Mutations in a nanobody directed at a Clytia hemisphaerica protein

A phenylalanine ends a short hydrophobic run of leucine, valine and leucine on one strand of the target, a cnidarian restricted protein from Clytia hemisphaerica. The binder is a 116-residue nanobody modelled against this strand and its neighbours. All structures and effects described here are computed, and none comes from a binding measurement.

Target sequence: MVLFGGRTSQYLLLLLLSIVPINASKYWQKIPENNHGIQPTTIVNEAEDLQPNNLVLFIPILSNEWIVQLHFKLLAEHAGESKWCNIIHVTKGQNNIVYGDRTPAIFFDKTTMRLGIGSAVNGSKNYARYPTVQYNTEYNVEIHQRDKSGGVYKYSILLNGEEIHSIDNTQAQQFYDMKVYISDPWFPACNGWIKHVKITNFL

Starting nanobody sequence: EVQLVESGGGLVQAGGSLGLSCSASGLTFSRSLMGWYRQAPGKQREFVARIVVSGNTNYADTVKGRFTISRDNAKNTVYLQMNSLKPEDTAVYYCSSIGSGLIEYWGQGTLVTVSS

In silico complex, binder last:
Amino acid sequence: MVLFGGRTSQYLLLLLLSIVPINASKYWQKIPENNHGIQPTTIVNEAEDLQPNNLVLFIPILSNEWIVQLHFKLLAEHAGESKWCNIIHVTKGQNNIVYGDRTPAIFFDKTTMRLGIGSAVNGSKNYARYPTVQYNTEYNVEIHQRDKSGGVYKYSILLNGEEIHSIDNTQAQQFYDMKVYISDPWFPACNGWIKHVKITNFL
Amino acid sequence: EVQLVESGGGLVQAGGSLGLSCSASGLTFSRSLMGWYRQAPGKQREFVARIVVSGNTNYADTVKGRFTISRDNAKNTVYLQMNSLKPEDTAVYYCSSIGSGLIEYWGQGTLVTVSS
Repeated sequence: MVLFGGRTSQYLLLLLLSIVPINASKYWQKIPENNHGIQPTTIVNEAEDLQPNNLVLFIPILSNEWIVQLHFKLLAEHAGESKWCNIIHVTKGQNNIVYGDRTPAIFFDKTTMRLGIGSAVNGSKNYARYPTVQYNTEYNVEIHQRDKSGGVYKYSILLNGEEIHSIDNTQAQQFYDMKVYISDPWFPACNGWIKHVKITNFL
Repeated sequence: EVQLVESGGGLVQAGGSLGLSCSASGLTFSRSLMGWYRQAPGKQREFVARIVVSGNTNYADTVKGRFTISRDNAKNTVYLQMNSLKPEDTAVYYCSSIGSGLIEYWGQGTLVTVSS
């Protein structure tokens, strides 16, 4: 049998490769994790402008295990002298007085163009990560605290489907009478909008 | 037990108005996010309006300027005032709440029919 150029086999390989998602990690993150039958609760459906001091709801009991998801877009620099503005703040009641006052809270610093994503992790009231963002760009942020083993939880942050940080949280706690602000009363609201805000509370 | 009971549905001519009410019990009403959704035959349930604890409101684009959501915490009641009704507003309207435990609660619905 004379060897032919394998253009048909190369074309078939390209077709097979085109079926596989380019971002395999994002594809696997879309496959259902074991959520114990718990569905996300949609807090915000369509895009809405961020408004300061906007208490949306109360969460009577927030589990050690949870997910907070949202999409947002910053349109321009926020007004006023504060470098920080708030996008969302889930709190026991205060800005940052006790463990659980940020679980999570998301801010933006107009002087550095960085988010401030803070949560109660490993004894820190504000365990914070600072990814860089741009105006007029939509971002999908997911913050997960998921059961790992033996009382240890995996705390992770995804930005546009990519895990940009994770750490074991050995001091996860259940918190009571939590408040959800979009946006909070302690900082100006960021100049932008939020949509598809979902909270999954694994109780 | 949480109960949400809608009322005020009926038949109305296009261009007309109709007011819906939803009475809530078994939840701490003043601490709850309240909303209205609707479902036309053969379609998915869709968001209509929401009123949050602070009193701020949000609407689906298809109803902005025509519908108004409001709440009366003393009466544990949320309202939907629907003006300039169109045949495409014909649907079963459901009251919703997000309260205790982030559990979504739903009423049984009230039918609104808008005739042309």

Numbering is sequential along each chain and follows no antibody scheme. In the starting model, nanobody CDR2 runs along target N54 to F58, CDR1 reaches target F58 and D177, and CDR3 lies against target T41, I59, I199 and N201. Mutations always refer to the nanobody. Each candidate is compared with the parent, the best design up to that point.

1. V52I is, in a word, worse for predicted binding, and by a wide margin. This CDR2 position packs against target V56 as either valine or isoleucine, so the extra carbon finds no new partner. Nanobody N56 loses its packing on target N54, while framework F47 gains a contact with target E46. The larger side chain may disturb the seating of CDR2, although the contacts hardly account for so large a penalty.

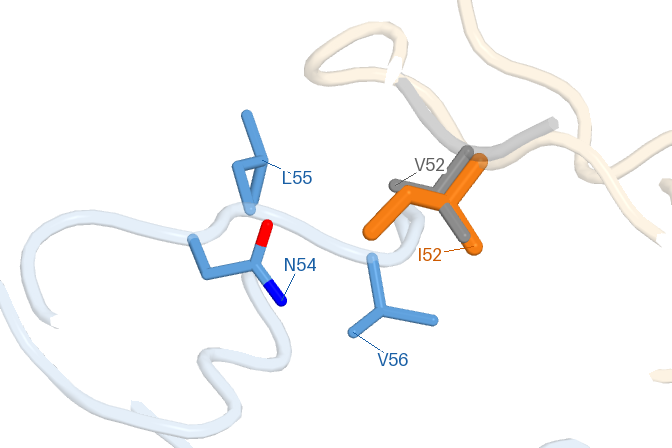
V52I is shown with the old side chain in gray, the new one in orange, and target N54, L55 and V56 in blue. Only one of the repeated predictions is pictured each time, with dashes for its possible hydrogen bonds; a bond that most other predictions lack is treated as absent in the text.

2. For predicted binding to the target, S54H is harmful. The CDR2 serine hydrogen-bonds to target N54, whereas histidine bonds to the backbone of target N53. Both pack on target N54 and L55 and pair with the L55 backbone. The small hydroxyl side chain and its original bond appear to suit this spot better than a ring.

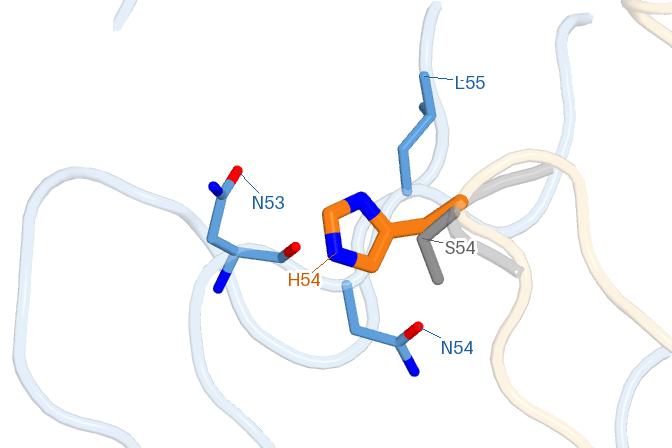
S54H is shown with target N53, N54 and L55.

3. Incorporating L33T is predicted to reduce affinity. The CDR1 leucine only grazes target I43, V56 and L57. Threonine makes a hydrogen bond to the target V56 backbone, but nanobody R50 loses its bond to target N45. Even loose aliphatic cover of this hydrophobic patch may be worth more than a new polar bond.

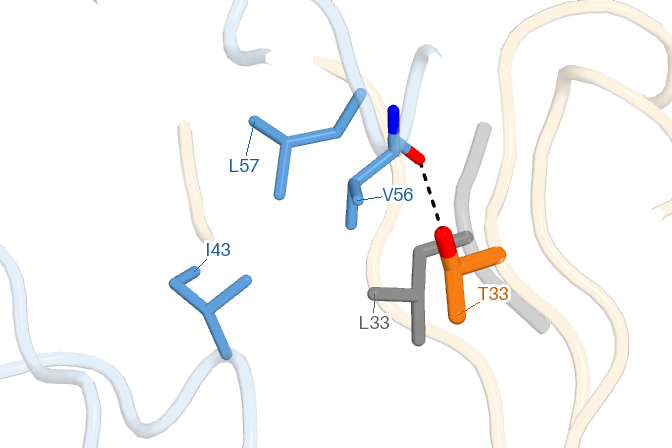
L33T is shown with target I43, V56 and L57.

4. G99N seems to hurt computed binding. The CDR3 glycine lies at the fringe of target F58, and asparagine adds only a faint contact with target L57. Elsewhere, nanobody Y37 gains a hydrogen bond to target N45, and nanobody S54 stops packing on target N54. These changes give no clear cause, though the loop may need the flexibility of glycine.

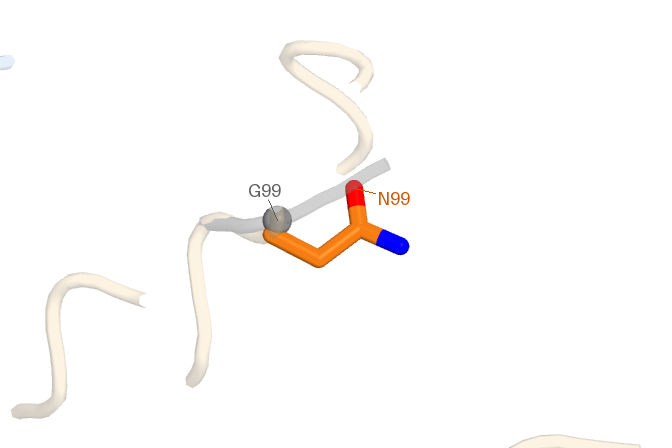
G99N is shown with the old binder laid onto the new pose and no target residue near enough to draw.

5. The one-word prediction for S100L is better. Serine and leucine at this CDR3 position both make only glancing contact with target P60. A nonpolar side chain is a plausible neighbour for proline, but the contacts do not explain the gain. This candidate becomes the parent.

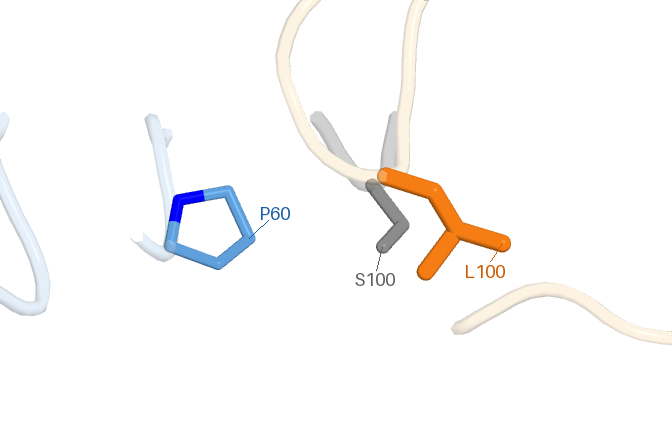
S100L is shown with target P60.

6. For modelled binding, V52T is beneficial. Threonine keeps the packing of valine on target V56 and adds hydrogen bonds to target N54 and the L55 backbone. Nearby, nanobody R31 and V53 gain backbone bonds to target F58 and L55 respectively, and nanobody L33 packs on target V56. Nanobody F47 and N56 give up their respective packing on target N45 and bond to target N54. Unlike isoleucine, threonine retains the size of valine, and its hydroxyl probably satisfies polar groups along the strand edge. The parent now carries S100L+V52T.

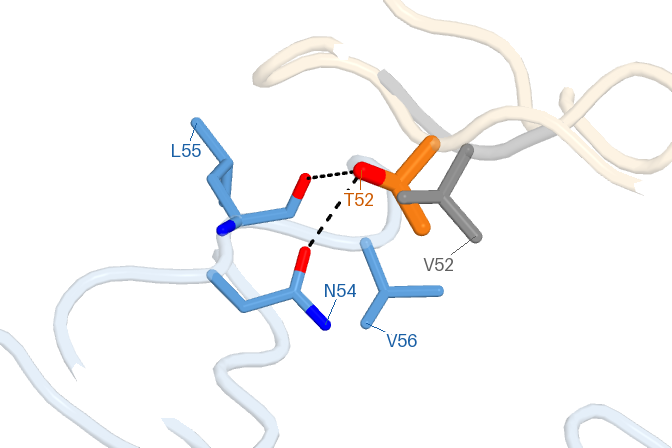
V52T is shown with target N54, L55 and V56.

7. Incorporating S32G is expected to lower affinity. The CDR1 serine has no persistent contact with the target, and glycine merely brushes target V56 and L57. No lost interaction explains the result, so the cost may lie in a more flexible CDR1.

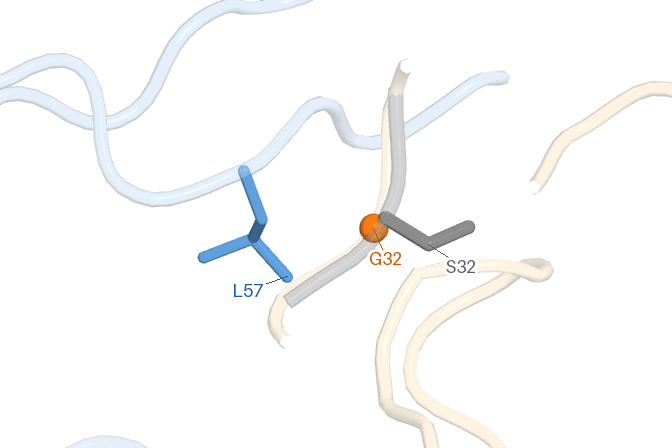
S32G is shown with target L57.

8. G101L appears to weaken predicted binding. The CDR3 glycine sits at the edge of target P60 and N201. Leucine packs on target L203, and nanobody L100 and F47 gain packing on target P60 and E46 respectively. Since the candidate falls behind despite these additions, a side chain here may strain the loop.

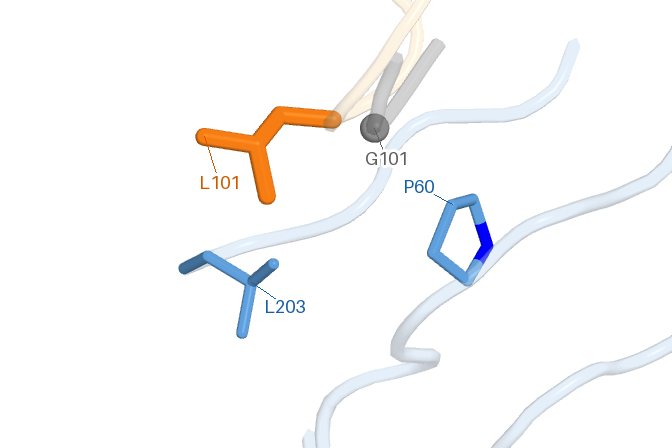
G101L is shown with target P60 and L203.

9. Summed up briefly, the prediction for L102D is much worse. The CDR3 leucine packs on target T41, I59 and I199. Aspartate keeps the backbone hydrogen bond to target T41 and adds a bond to target N201, but loses all of that packing. Nanobody R31 also loses its backbone bond to target F58. Placing a carboxylate beside two isoleucines probably costs far more than one hydrogen bond returns.

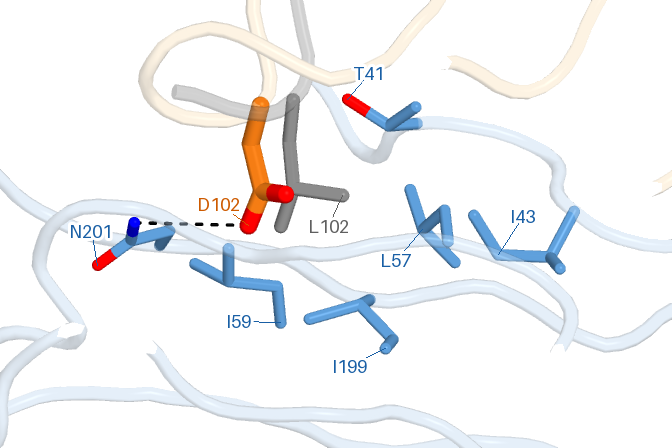
L102D is shown with target T41, I43, L57, I59, I199 and N201.

10. For computed binding to the target, G101S is detrimental. Where glycine makes only faint contacts, serine bonds to the target I61 backbone and, through its own backbone, to target N201. Nanobody F47 and R50 gain some packing, but R50 loses its salt bridge with target E48 and nanobody S54 its bond to target N54. With both leucine and serine scoring below it, glycine likely permits a CDR3 shape that suits the rest of the interface.

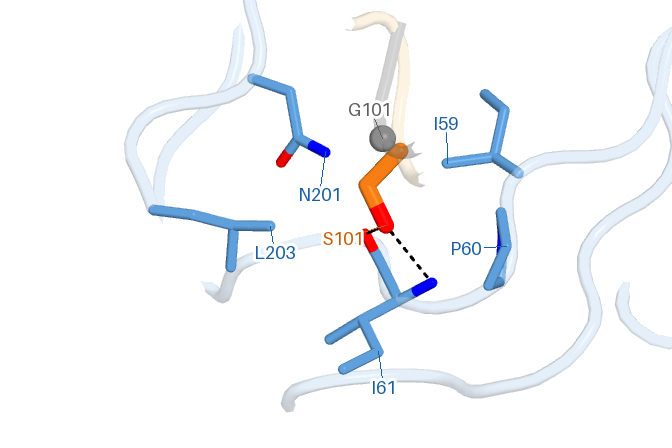
G101S is shown with target I59, P60, I61, N201 and L203.

11. Incorporating V53I is predicted to reduce affinity sharply. The CDR2 valine pairs with the backbones of target L55 and V56 and packs on target L55, V56 and F58. With isoleucine the model finds no reliable binding pose, so no new contacts can be assigned. The fit at this central position may be too tight for another carbon.

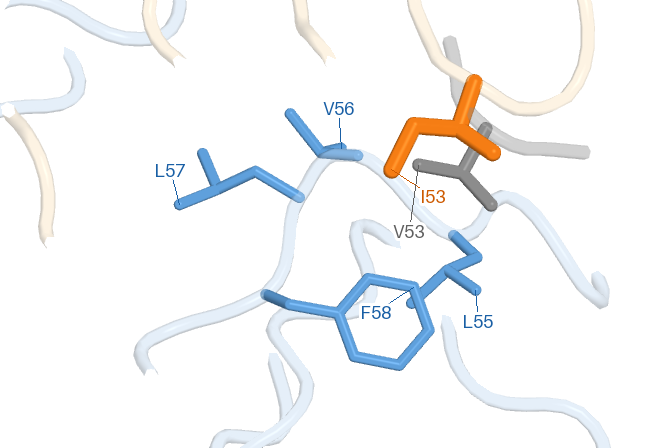
V53I is shown with target L55, V56, L57 and F58.

12. L33H seems to hurt modelled binding severely. In the parent, this leucine packs on target V56, whereas the histidine candidate cannot be placed on the target with confidence. Together with L33T, this suggests that the hydrophobic patch prefers an aliphatic partner to a polar one, whether small or large.

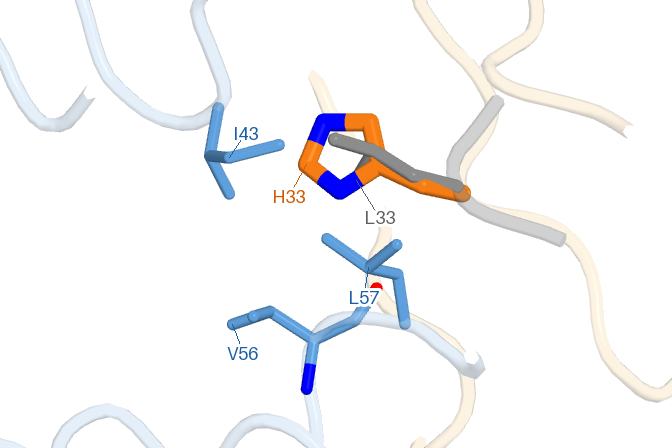
L33H is shown with target I43, V56 and L57.

13. The short verdict on R31S is far worse predicted binding. The CDR1 arginine forms a salt bridge with target D177, packs on target F58 and bonds to its backbone. Serine keeps both F58 contacts but loses the bridge. The pose also shifts, and nanobody E104 comes to pack on target T41. The long, charged side chain probably helps hold the nanobody in place.

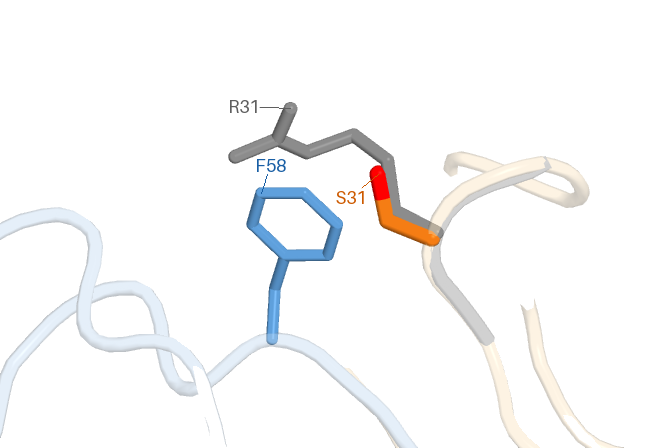
R31S is shown with target F58, with the old binder laid onto the new pose.

14. For predicted binding, R50K is favorable. In the parent, this CDR2 arginine forms a salt bridge with target E48. Lysine preserves the bridge and adds a hydrogen bond to the target I43 backbone, a bond that arginine made in the starting model. The slimmer cationic group may reach both partners more easily. The parent now carries S100L+V52T+R50K.

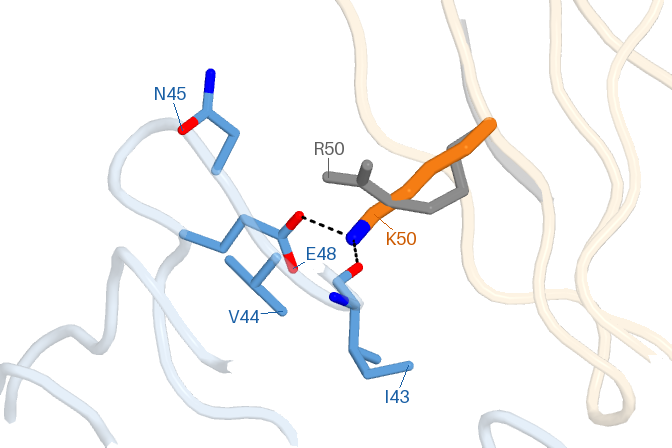
R50K is shown with target I43, V44, N45 and E48.

15. Incorporating R31M is expected to decrease affinity. Methionine retains the packing and backbone bond that arginine makes with target F58, but cannot form the salt bridge with target D177. Both replacements at this position lose that bridge, which points to a role for the charge. The penalty is milder than with serine, perhaps because a long side chain covers F58 better.

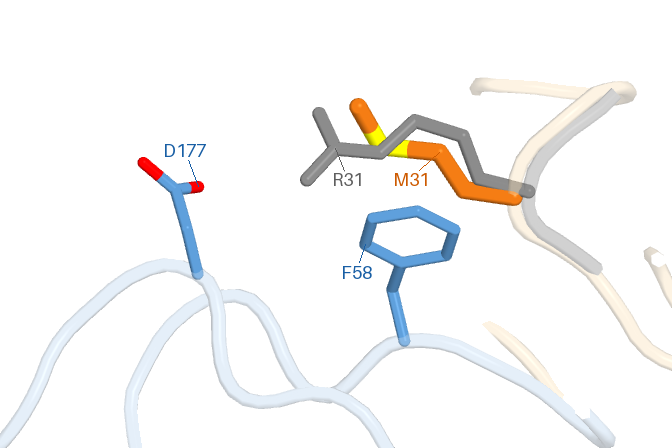
R31M is shown with target F58 and D177.

16. T52L appears to impair computed binding. Leucine still packs on target V56 but lacks the hydrogen bonds of threonine to target N54 and the L55 backbone. Nanobody L33 loses its packing on target V56, and new contacts from nanobody V53, N56 and L100 evidently do not compensate. The four residues seen here suggest that this position favors a compact side chain, preferably with a hydroxyl.

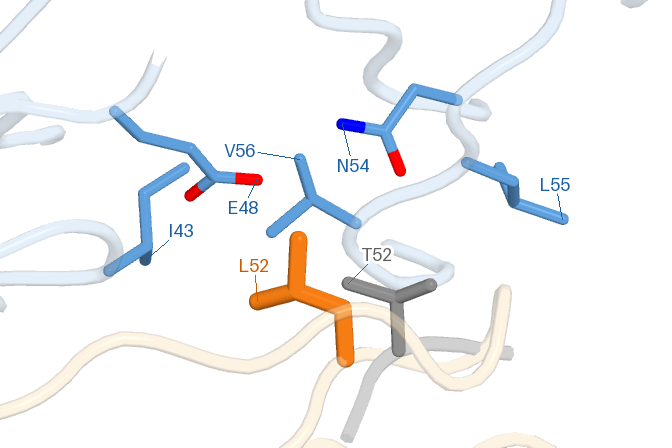
T52L is shown with target I43, E48, N54, L55 and V56.

The best design overall is R50K+V52T+S100L. It is predicted to bind far better than the starting nanobody, and its interface is modelled with confidence.

Final nanobody sequence: EVQLVESGGGLVQAGGSLGLSCSASGLTFSRSLMGWYRQAPGKQREFVAKITVSGNTNYADTVKGRFTISRDNAKNTVYLQMNSLKPEDTAVYYCSSIGLGLIEYWGQGTLVTVSS

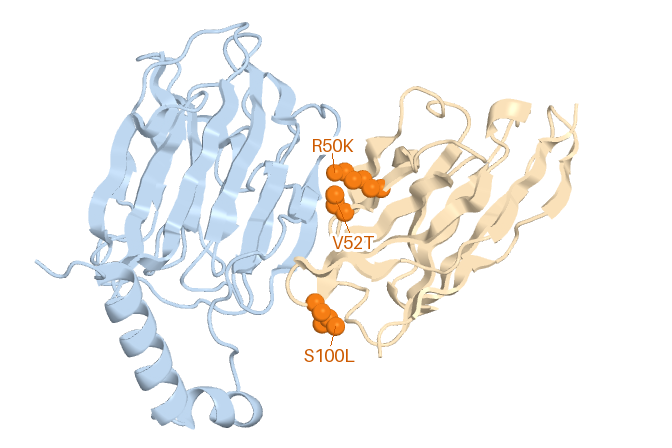
The whole final complex is shown with the target in pale blue, the nanobody in pale orange, and side chains that differ from the start as orange spheres.

The predictions favor a binder that pairs with the target backbone at L55, V56 and F58, using compact side chains in CDR2: threonine at 52, valine at 53 and serine at 54, with the two hydroxyl-bearing residues bonding to target N54. Positive charges flank this core, with nanobody R31 meeting target D177 and nanobody K50 meeting target E48 and the I43 backbone. Aliphatic side chains suit the hydrophobic patches, with nanobody L33 on target V56 and L57, I98 on target T41, I43 and L57, and L102 on target T41, I59 and I199. Leucine at nanobody position 100 is also preferred, for unclear reasons.

The predictions disfavor added bulk at nanobody positions 52 to 54, polar or charged replacements for L33 and L102, and loss of the charge at 31. They also favor leaving nanobody S32, G99 and G101 unchanged, although these make little direct contact. A new hydrogen bond appears to help where existing packing and pairing are retained, and tends not to repay their loss.